The target is a dehydrogenase from Pseudomonadota, possibly a single domain of it.

Target sequence: MNDQQWFEYHLDQLLESLNKLEALPEFAPEHISETDELFLENFQHLIESMSTHSGDWYAEGQDVINQLVRLYPQHTHLASRDLFWFFGGDCLHFLDDEEIEFYQNMEELRFQAEQQGLHFDYEALKDRFGKTTH

Starting nanobody (VHH) binder, numbered sequentially: EVQLVESGGGVVQPGGSLRLSCAASGFLFRVYRMSWVRQAPGKGPEWVSSIGGGGSNTLYADSVKGRFTISRDNSKNTLYLQMNSLRPEDTALYYCAKEARGRRGKFDYSSQGTLVTVSS

The two are predicted to dock like this:
């Protein structure tokens, strides 16, 4: 998986998170608060920034993930652990040492595979090794 | 510039079927919930159905449940409405609408509409 495919994988993960967010009762049109609307707007803006490669979308992503954890601690699972690693920065504080080691190893394997023109099947590797990290 | 262009309207007999299409451009289609809205002659707008950006979270008005199916193809930036078992009361101008950023249940753009006539 090259850097462009890696980017698109995480963009797809973020789109799935948005779909789950929209399904929450507190985000229904009849219940949504001003705070929830601002978060939704920030989430949608992040996806647009990434898709157009505009602005500092890494920093924007870190802010959105931190907002998710701070404002919606009951829903932090809506963002995959892959996204916490991908955006990095302060998001790494939510990963334990075993998770960090796993992601460091995956990045090294991806880099070596790309250098050698080999296939990198992240989902297969994540299934094989990720299940032991719980 | 956001553009929504619909097609597929026409005249059908009761019990017939039509498929409406809505081609979208000028915005990141896959991010936004899309809706079908209809307006019968002399009446106000009636929300028909909506679908989330990823193609899930479908909702239907009670009057069309089990007869209409909303779908989208994000690779083609196109929204669809399959209308089966059509009734005379389904006669209306049908248009698609884009949900506004950060606003649930609010639309910022809509198409001009395509006429569906169901006559016995």
């Amino acid at each position: 998986m090259n850097d462009q495919q890696w980017f698109e994988y995480h963009l797809d993960q973020l789109l799935e998170s948005l779909n789950k967010l929209e399904a929450l009762p507190e985000f229904a049109p009849e219940h949504i608060s001003e705070t929830d609307e601002l978060f939704l707007e920030n989430f949608q803006h992040l996806i647009e920034s990434m898709s157009t490669h505009s602005g500092d979308w890494y920093a924007e992503g870190q802010d959105v993930i931190n907002q998710l954890v701070r404002l919606y601690p009951q829903h932090t699972h809506l963002a995959s652990r892959d996204l916490f690693w991908f955006f990095g920065g302060d998001c790494l504080h939510f990963l334990d040492d075993e998770e960090i080691e796993f992601y460091q190893n995956m990045e090294e394997l991806r880099f070596q595979a790309e250098q050698q023109g080999l296939h990198f099947d992240y989902e297969a590797l994540k299934d094989r090794f990720g299940k032991t990290t719980h | 510039e956001v553009q929504l262009v619909e097609s597929g309207g026409g005249v059908v007999q009761p019990g017939g079927s039509l498929r409406l299409s809505c081609a979208a451009s000028g915005f990141l289609f896959r991010v936004y919930r899309m809706s079908w809205v209809r307006q019968a002659p002399g009446k106000g707008p009636e929300w028909v159905s909506s679908i989330g950006g990823g193609g899930s979270n479908t909702l239907y008005a009670d009057s069309v449940k089990g007869r209409f199916t909303i779908s989208r193809d994000n690779s083609k930036n196109t929204l669809y409405l399959q209308m089966n078992s059509l009734r005379p009361e389904d006669t209306a101008l049908y248009y698609c609408a884009k949900e506004a950023r950060g606003r649930r249940g609010k639309f910022d753009y809509s198409s001009q509409g395509t006429l569906v006539t169901v006559s016995s």

All structures and binding effects described here are computed predictions, not experimental measurements.

If the binder takes Arg30 to Lys and Tyr32 to Gln, the starting design, which is the current lead, is predicted to remain much the better binder. Arg30 rests against target Leu15, while Tyr32 packs against target Glu48 and hydrogen-bonds to it. The variant has no reliable pose, and the effects of the two substitutions cannot be separated.

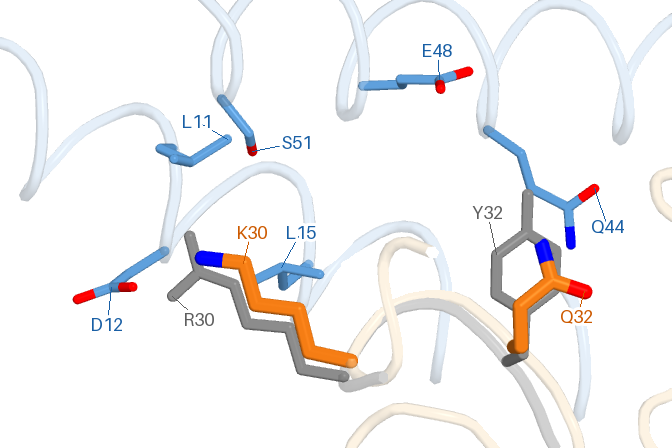
Binder Arg30 to Lys and Tyr32 to Gln near target Leu15 and Glu48, with old side chains gray, new ones orange and target residues blue. Each close-up shows one of several predicted models, with close polar atoms joined by dashes; a bond that most other predictions lack is treated as absent in the text.

Against the target, the Gly53 to Arg variant is predicted to perform far worse than the current lead. Binder Gly53 only grazes target Asn19 and Glu22. With Arg the complex cannot be modelled confidently, suggesting little room for a long side chain.

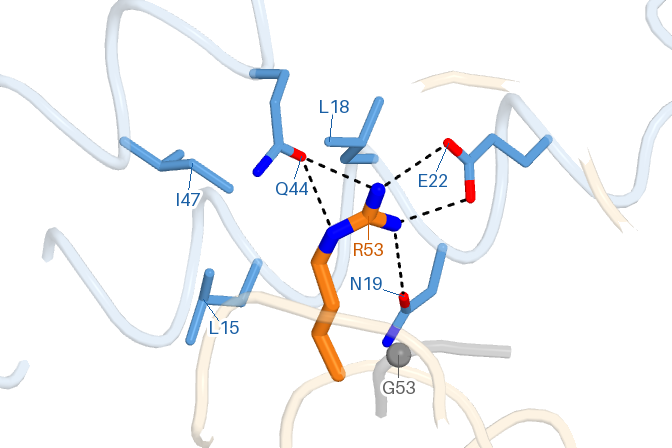
Binder Gly53 to Arg, with target Asn19, Glu22 and Gln44.

Arg101 to Asn appears highly detrimental to predicted binding. Binder Arg101 lies against target Glu41 and Gln44 and forms a salt bridge with target Glu48. The short, neutral Asn probably cannot reproduce these contacts, but an uncertain pose leaves the cause open.

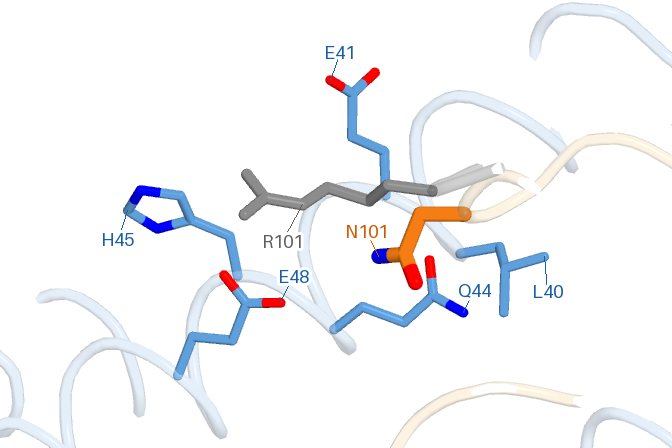
Binder Arg101 to Asn, laid onto the earlier design's pose, with target Glu41, Gln44 and Glu48.

The Arg30 to Ile variant, set against the current lead, is a stronger predicted binder and replaces it. Both side chains contact target Leu15, but a branched hydrocarbon plausibly suits that leucine better than a charged group does. The gain comes even though binder Leu28 loses its contact with target Ser51.

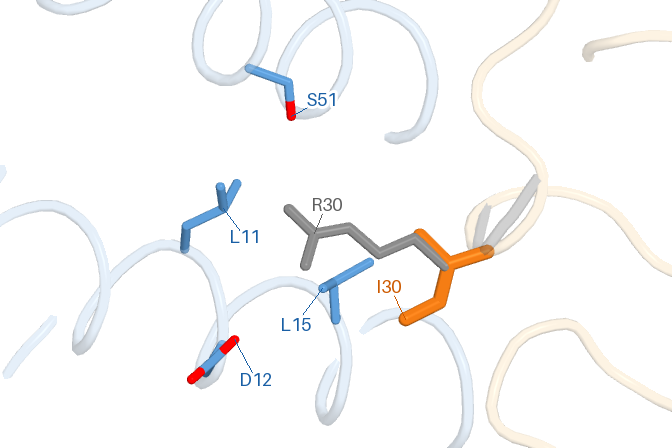
Binder Arg30 to Ile, with target Leu11 and Leu15.

If Arg101 to Leu goes ahead, the current lead is expected to be the better binder by a wide margin. Leu could supply hydrocarbon for packing, but not the salt bridge that binder Arg101 makes with target Glu48. As with Asn, no dependable pose emerges to show whether charge or shape is responsible.

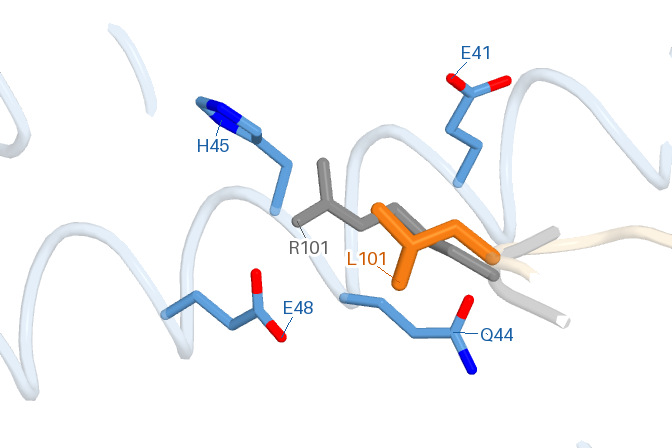
Binder Arg101 to Leu, with target Glu41, Gln44 and Glu48.

The Val31 to His variant performs far worse against the target than the current lead in the predictions. Binder Val31 sits against target Gln44 and Ile47. The larger, more polar His ring may not fit this helical surface, and the variant finds no convincing placement.

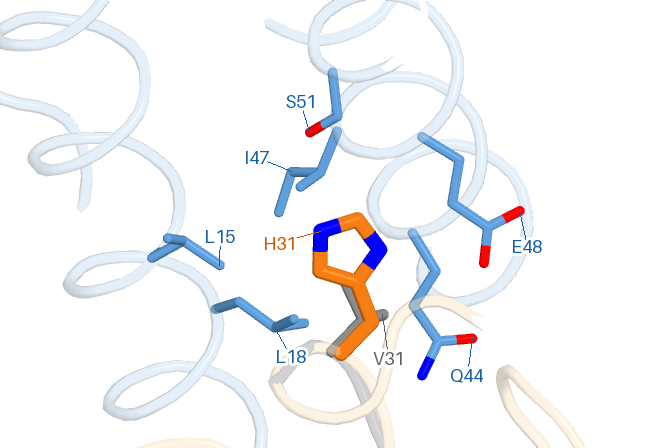
Binder Val31 to His, laid onto the earlier design's pose, with target Gln44 and Ile47.

Tyr32 to Thr appears very harmful to modelled binding. Binder Tyr32 offers target Glu48 both a packing surface and a hydrogen bond. Thr keeps a hydroxyl but is probably too short to do the same, although its pose is too uncertain to confirm this.

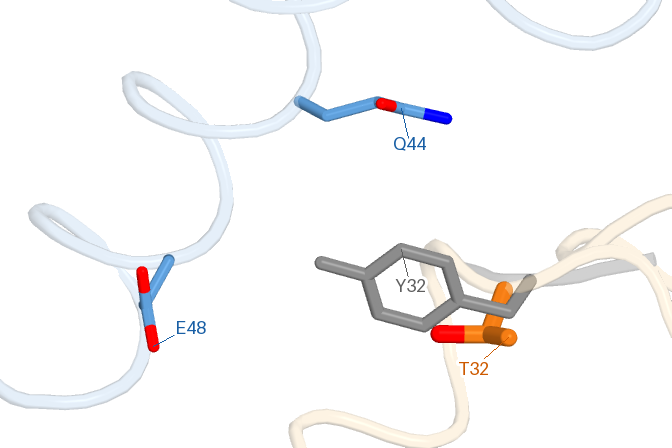
Binder Tyr32 to Thr, with target Gln44 and Glu48.

The variant combining Leu28 to Val and Arg101 to Ala is computed to be a stronger binder than the current lead, and both substitutions are carried forward. Binder Val28 keeps the contact with target Glu48 and regains target Ser51. Binder Ala101 gives up the salt bridge and only brushes target Glu41 and Gln44. Neither substitution can be credited alone, but the bridge is evidently dispensable here, and the small Ala may fit where Asn and Leu do not.

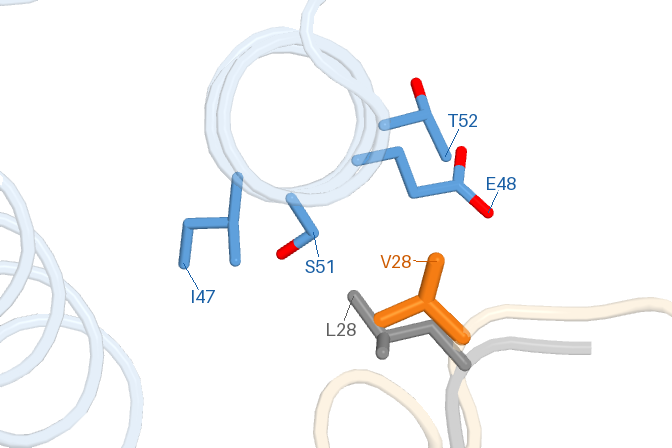
Binder Leu28 to Val, with target Glu48 and Ser51.

If Gly102 to Lys and Arg103 to Tyr are made together, the current lead is predicted to stay far ahead. Binder Gly102 makes a backbone hydrogen bond to target Gln44, and binder Arg103 pairs with target Glu37. The variant lacks a trustworthy pose, which could reflect crowding at the former glycine, loss of the salt bridge, or both.

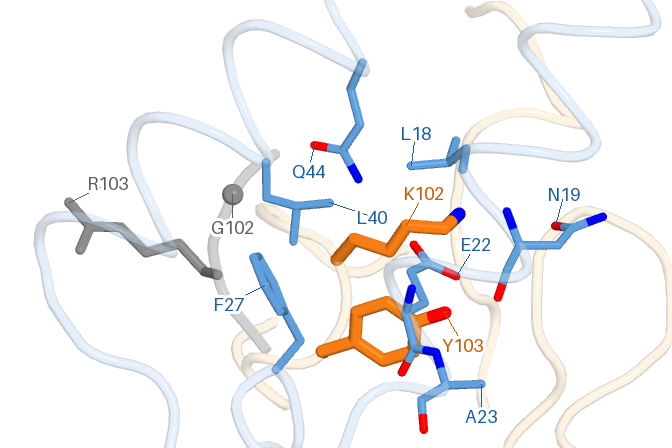
Binder Gly102 to Lys and Arg103 to Tyr, laid onto the earlier design's pose, with target Glu22, Leu40 and Gln44.

Against the target, the variant with Tyr32 to Gln and Arg103 to Asp is expected to perform far worse than the current lead. The step removes the binder ring lying on target Gln44 and Glu48 and reverses the charge facing target Glu37. Lost packing and repulsion are both plausible causes, with no reliable pose to distinguish them.

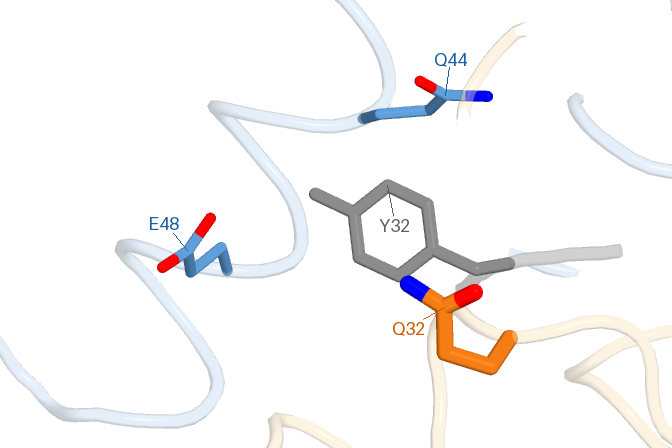
Binder Tyr32 to Gln, with target Gln44 and Glu48.

Arg104 to Leu appears strongly detrimental to computed binding. Binder Arg104 hydrogen-bonds to the target backbone at Glu22 and Phe27 and lies along target Pro29, Ile32 and Leu40. Leu retains only the Leu40 contact, suggesting that the site needs both length and a polar tip. A new contact between binder Arg33 and target Glu22 does not compensate.

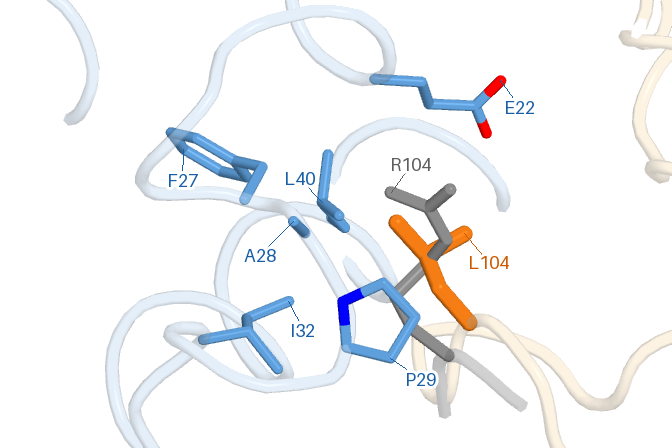
Binder Arg104 to Leu, with target Glu22, Phe27, Pro29 and Leu40.

The Asn57 to Gly variant, set against the current lead, is a stronger predicted binder and takes its place. Binder Asn57 hydrogen-bonds to the backbone of target Asn19, whereas Gly scarcely reaches target Asn19 and Ala23. Elsewhere, binder Arg33 gains a salt bridge with target Glu22 and binder Val31 meets target Glu48, while binder Val28 and Tyr32 lose packing against target Ser51 and Glu48, respectively. Removing the side chain may let the loops settle more favorably.

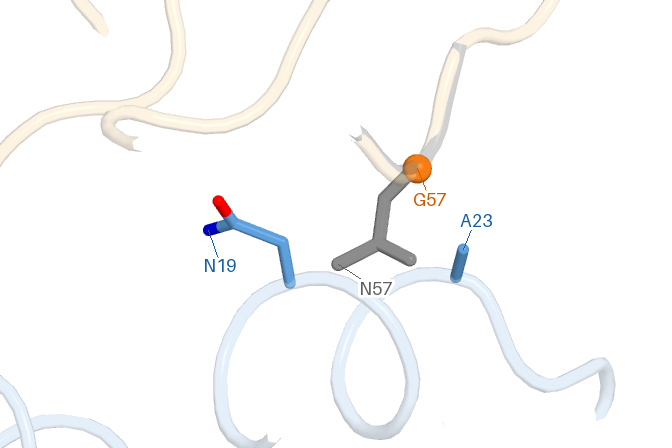
Binder Asn57 to Gly, with the old binder laid onto the new pose, near target Asn19 and Ala23.

If Lys106 to Arg goes ahead, the current lead is predicted to be roughly matched, so the substitution is not kept. Neither side chain contacts the target steadily, and the charge is unchanged. Added packing between binder Arg103 and target Glu37 brings no evident benefit.

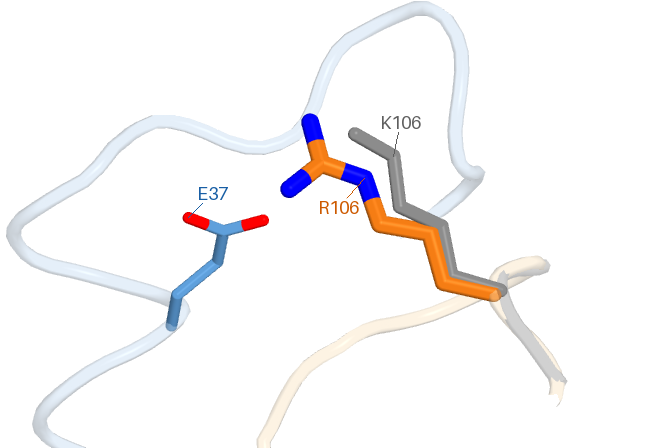
Binder Lys106 to Arg, with target Glu37.

The Arg104 to Tyr variant is modelled as performing far worse against the target than the current lead. Tyr keeps the hydrogen bond to the target Phe27 backbone and the packing against target Pro29 and Ile32, but loses target Glu22 and Leu40. The pose shifts, and the salt bridge from binder Arg33 to target Glu22 breaks. A rigid ring seems unable to span the site as Arg does.

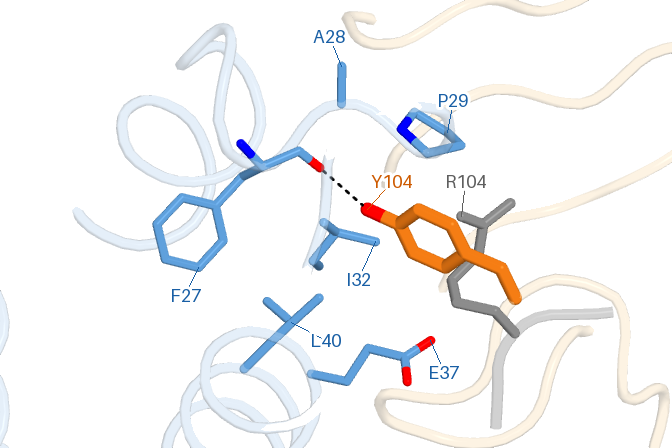
Binder Arg104 to Tyr, with the old binder laid onto the new pose, near target Phe27, Pro29 and Ile32.

Ile30 to Glu with Gly57 to Ala appears very damaging to predicted binding. Binder Ile30 contacts target Leu15 and Ile47, whereas Glu keeps only Leu15 and brings a charge to this nonpolar patch. Binder Ala57 makes no lasting contact, and binder Arg33 loses its bridge to target Glu22. Either substitution could be responsible.

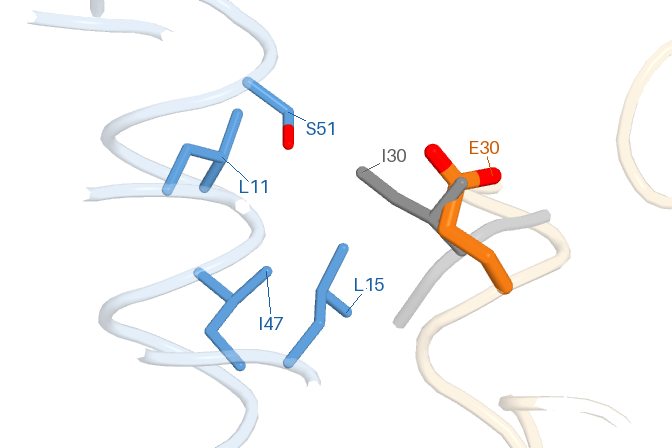
Binder Ile30 to Glu, with target Leu15 and Ile47.

The variant with Gly53 to Lys and Gly102 to Ser, set against the current lead, is a far weaker predicted binder. Binder Lys53 keeps the backbone hydrogen bond to target Asn19, adding a salt bridge to target Glu22 and a hydrogen bond to target Gln44. Binder Ser102 bonds to target Glu37 in place of Gln44. The pose shifts, however, and binder Arg103 loses its bridge to target Glu37 while binder Arg104 loses its bond to the target Glu22 backbone. The new contacts apparently do not repay those displaced.

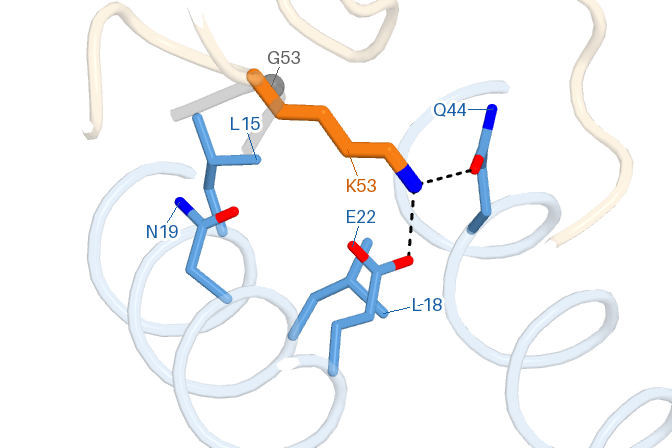
Binder Gly53 to Lys, with target Asn19, Glu22 and Gln44.

If Arg33 to Asn is made, the current lead is expected to remain the better binder. Binder Arg33 packs against target Glu22 and pairs with its charge, while Asn offers only a hydrogen bond. The shorter, neutral side chain is probably a poorer partner for the carboxylate, particularly with binder Glu99 nearby.

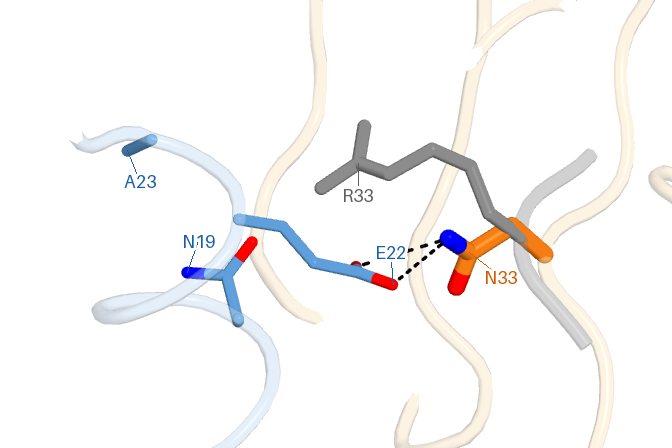
Binder Arg33 to Asn, with target Asn19, Glu22 and Ala23.

The best design overall carries Leu28 to Val, Arg30 to Ile, Asn57 to Gly and Arg101 to Ala. It has a confidently modelled interface and is predicted to bind far better than the starting design.

Final sequence: EVQLVESGGGVVQPGGSLRLSCAASGFVFIVYRMSWVRQAPGKGPEWVSSIGGGGSGTLYADSVKGRFTISRDNSKNTLYLQMNSLRPEDTALYYCAKEAAGRRGKFDYSSQGTLVTVSS

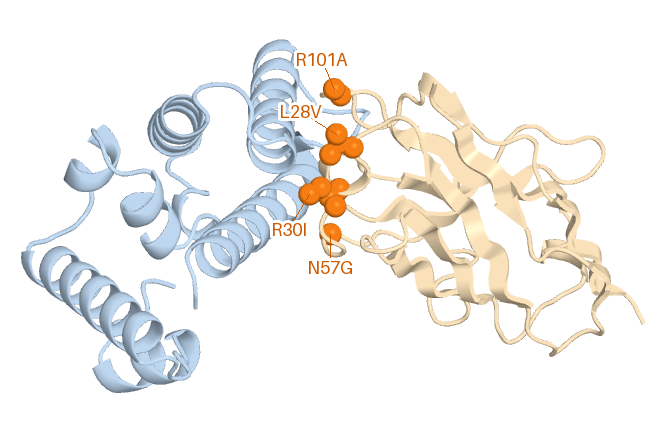
The final complex, with the target pale blue, the binder pale orange and side chains that differ from the start as orange spheres.

The predictions favor a binder that meets the target's helical surface at Leu15, Gln44, Ile47 and Glu48 with compact nonpolar side chains, supplied by Val28, Ile30 and Val31, alongside the aromatic Tyr32. They favor Arg at binder positions 33 and 103, opposite target Glu22 and Glu37, although 103 is never varied alone. Binder Arg104 is strongly preferred over Leu or Tyr, probably because it both reaches the target backbone and packs along target Pro29, Ile32 and Leu40.

Small residues are favored elsewhere in the binder: Gly at 53 and 57 and, on the evidence of paired substitutions, Ala at 101 and Gly at 102. The predictions argue against bulk at 31 or 53, shortening Tyr32 or the contacting arginines at 33 and 104, Asn or Leu at 101 and, less certainly, negative charge at 30 or 103.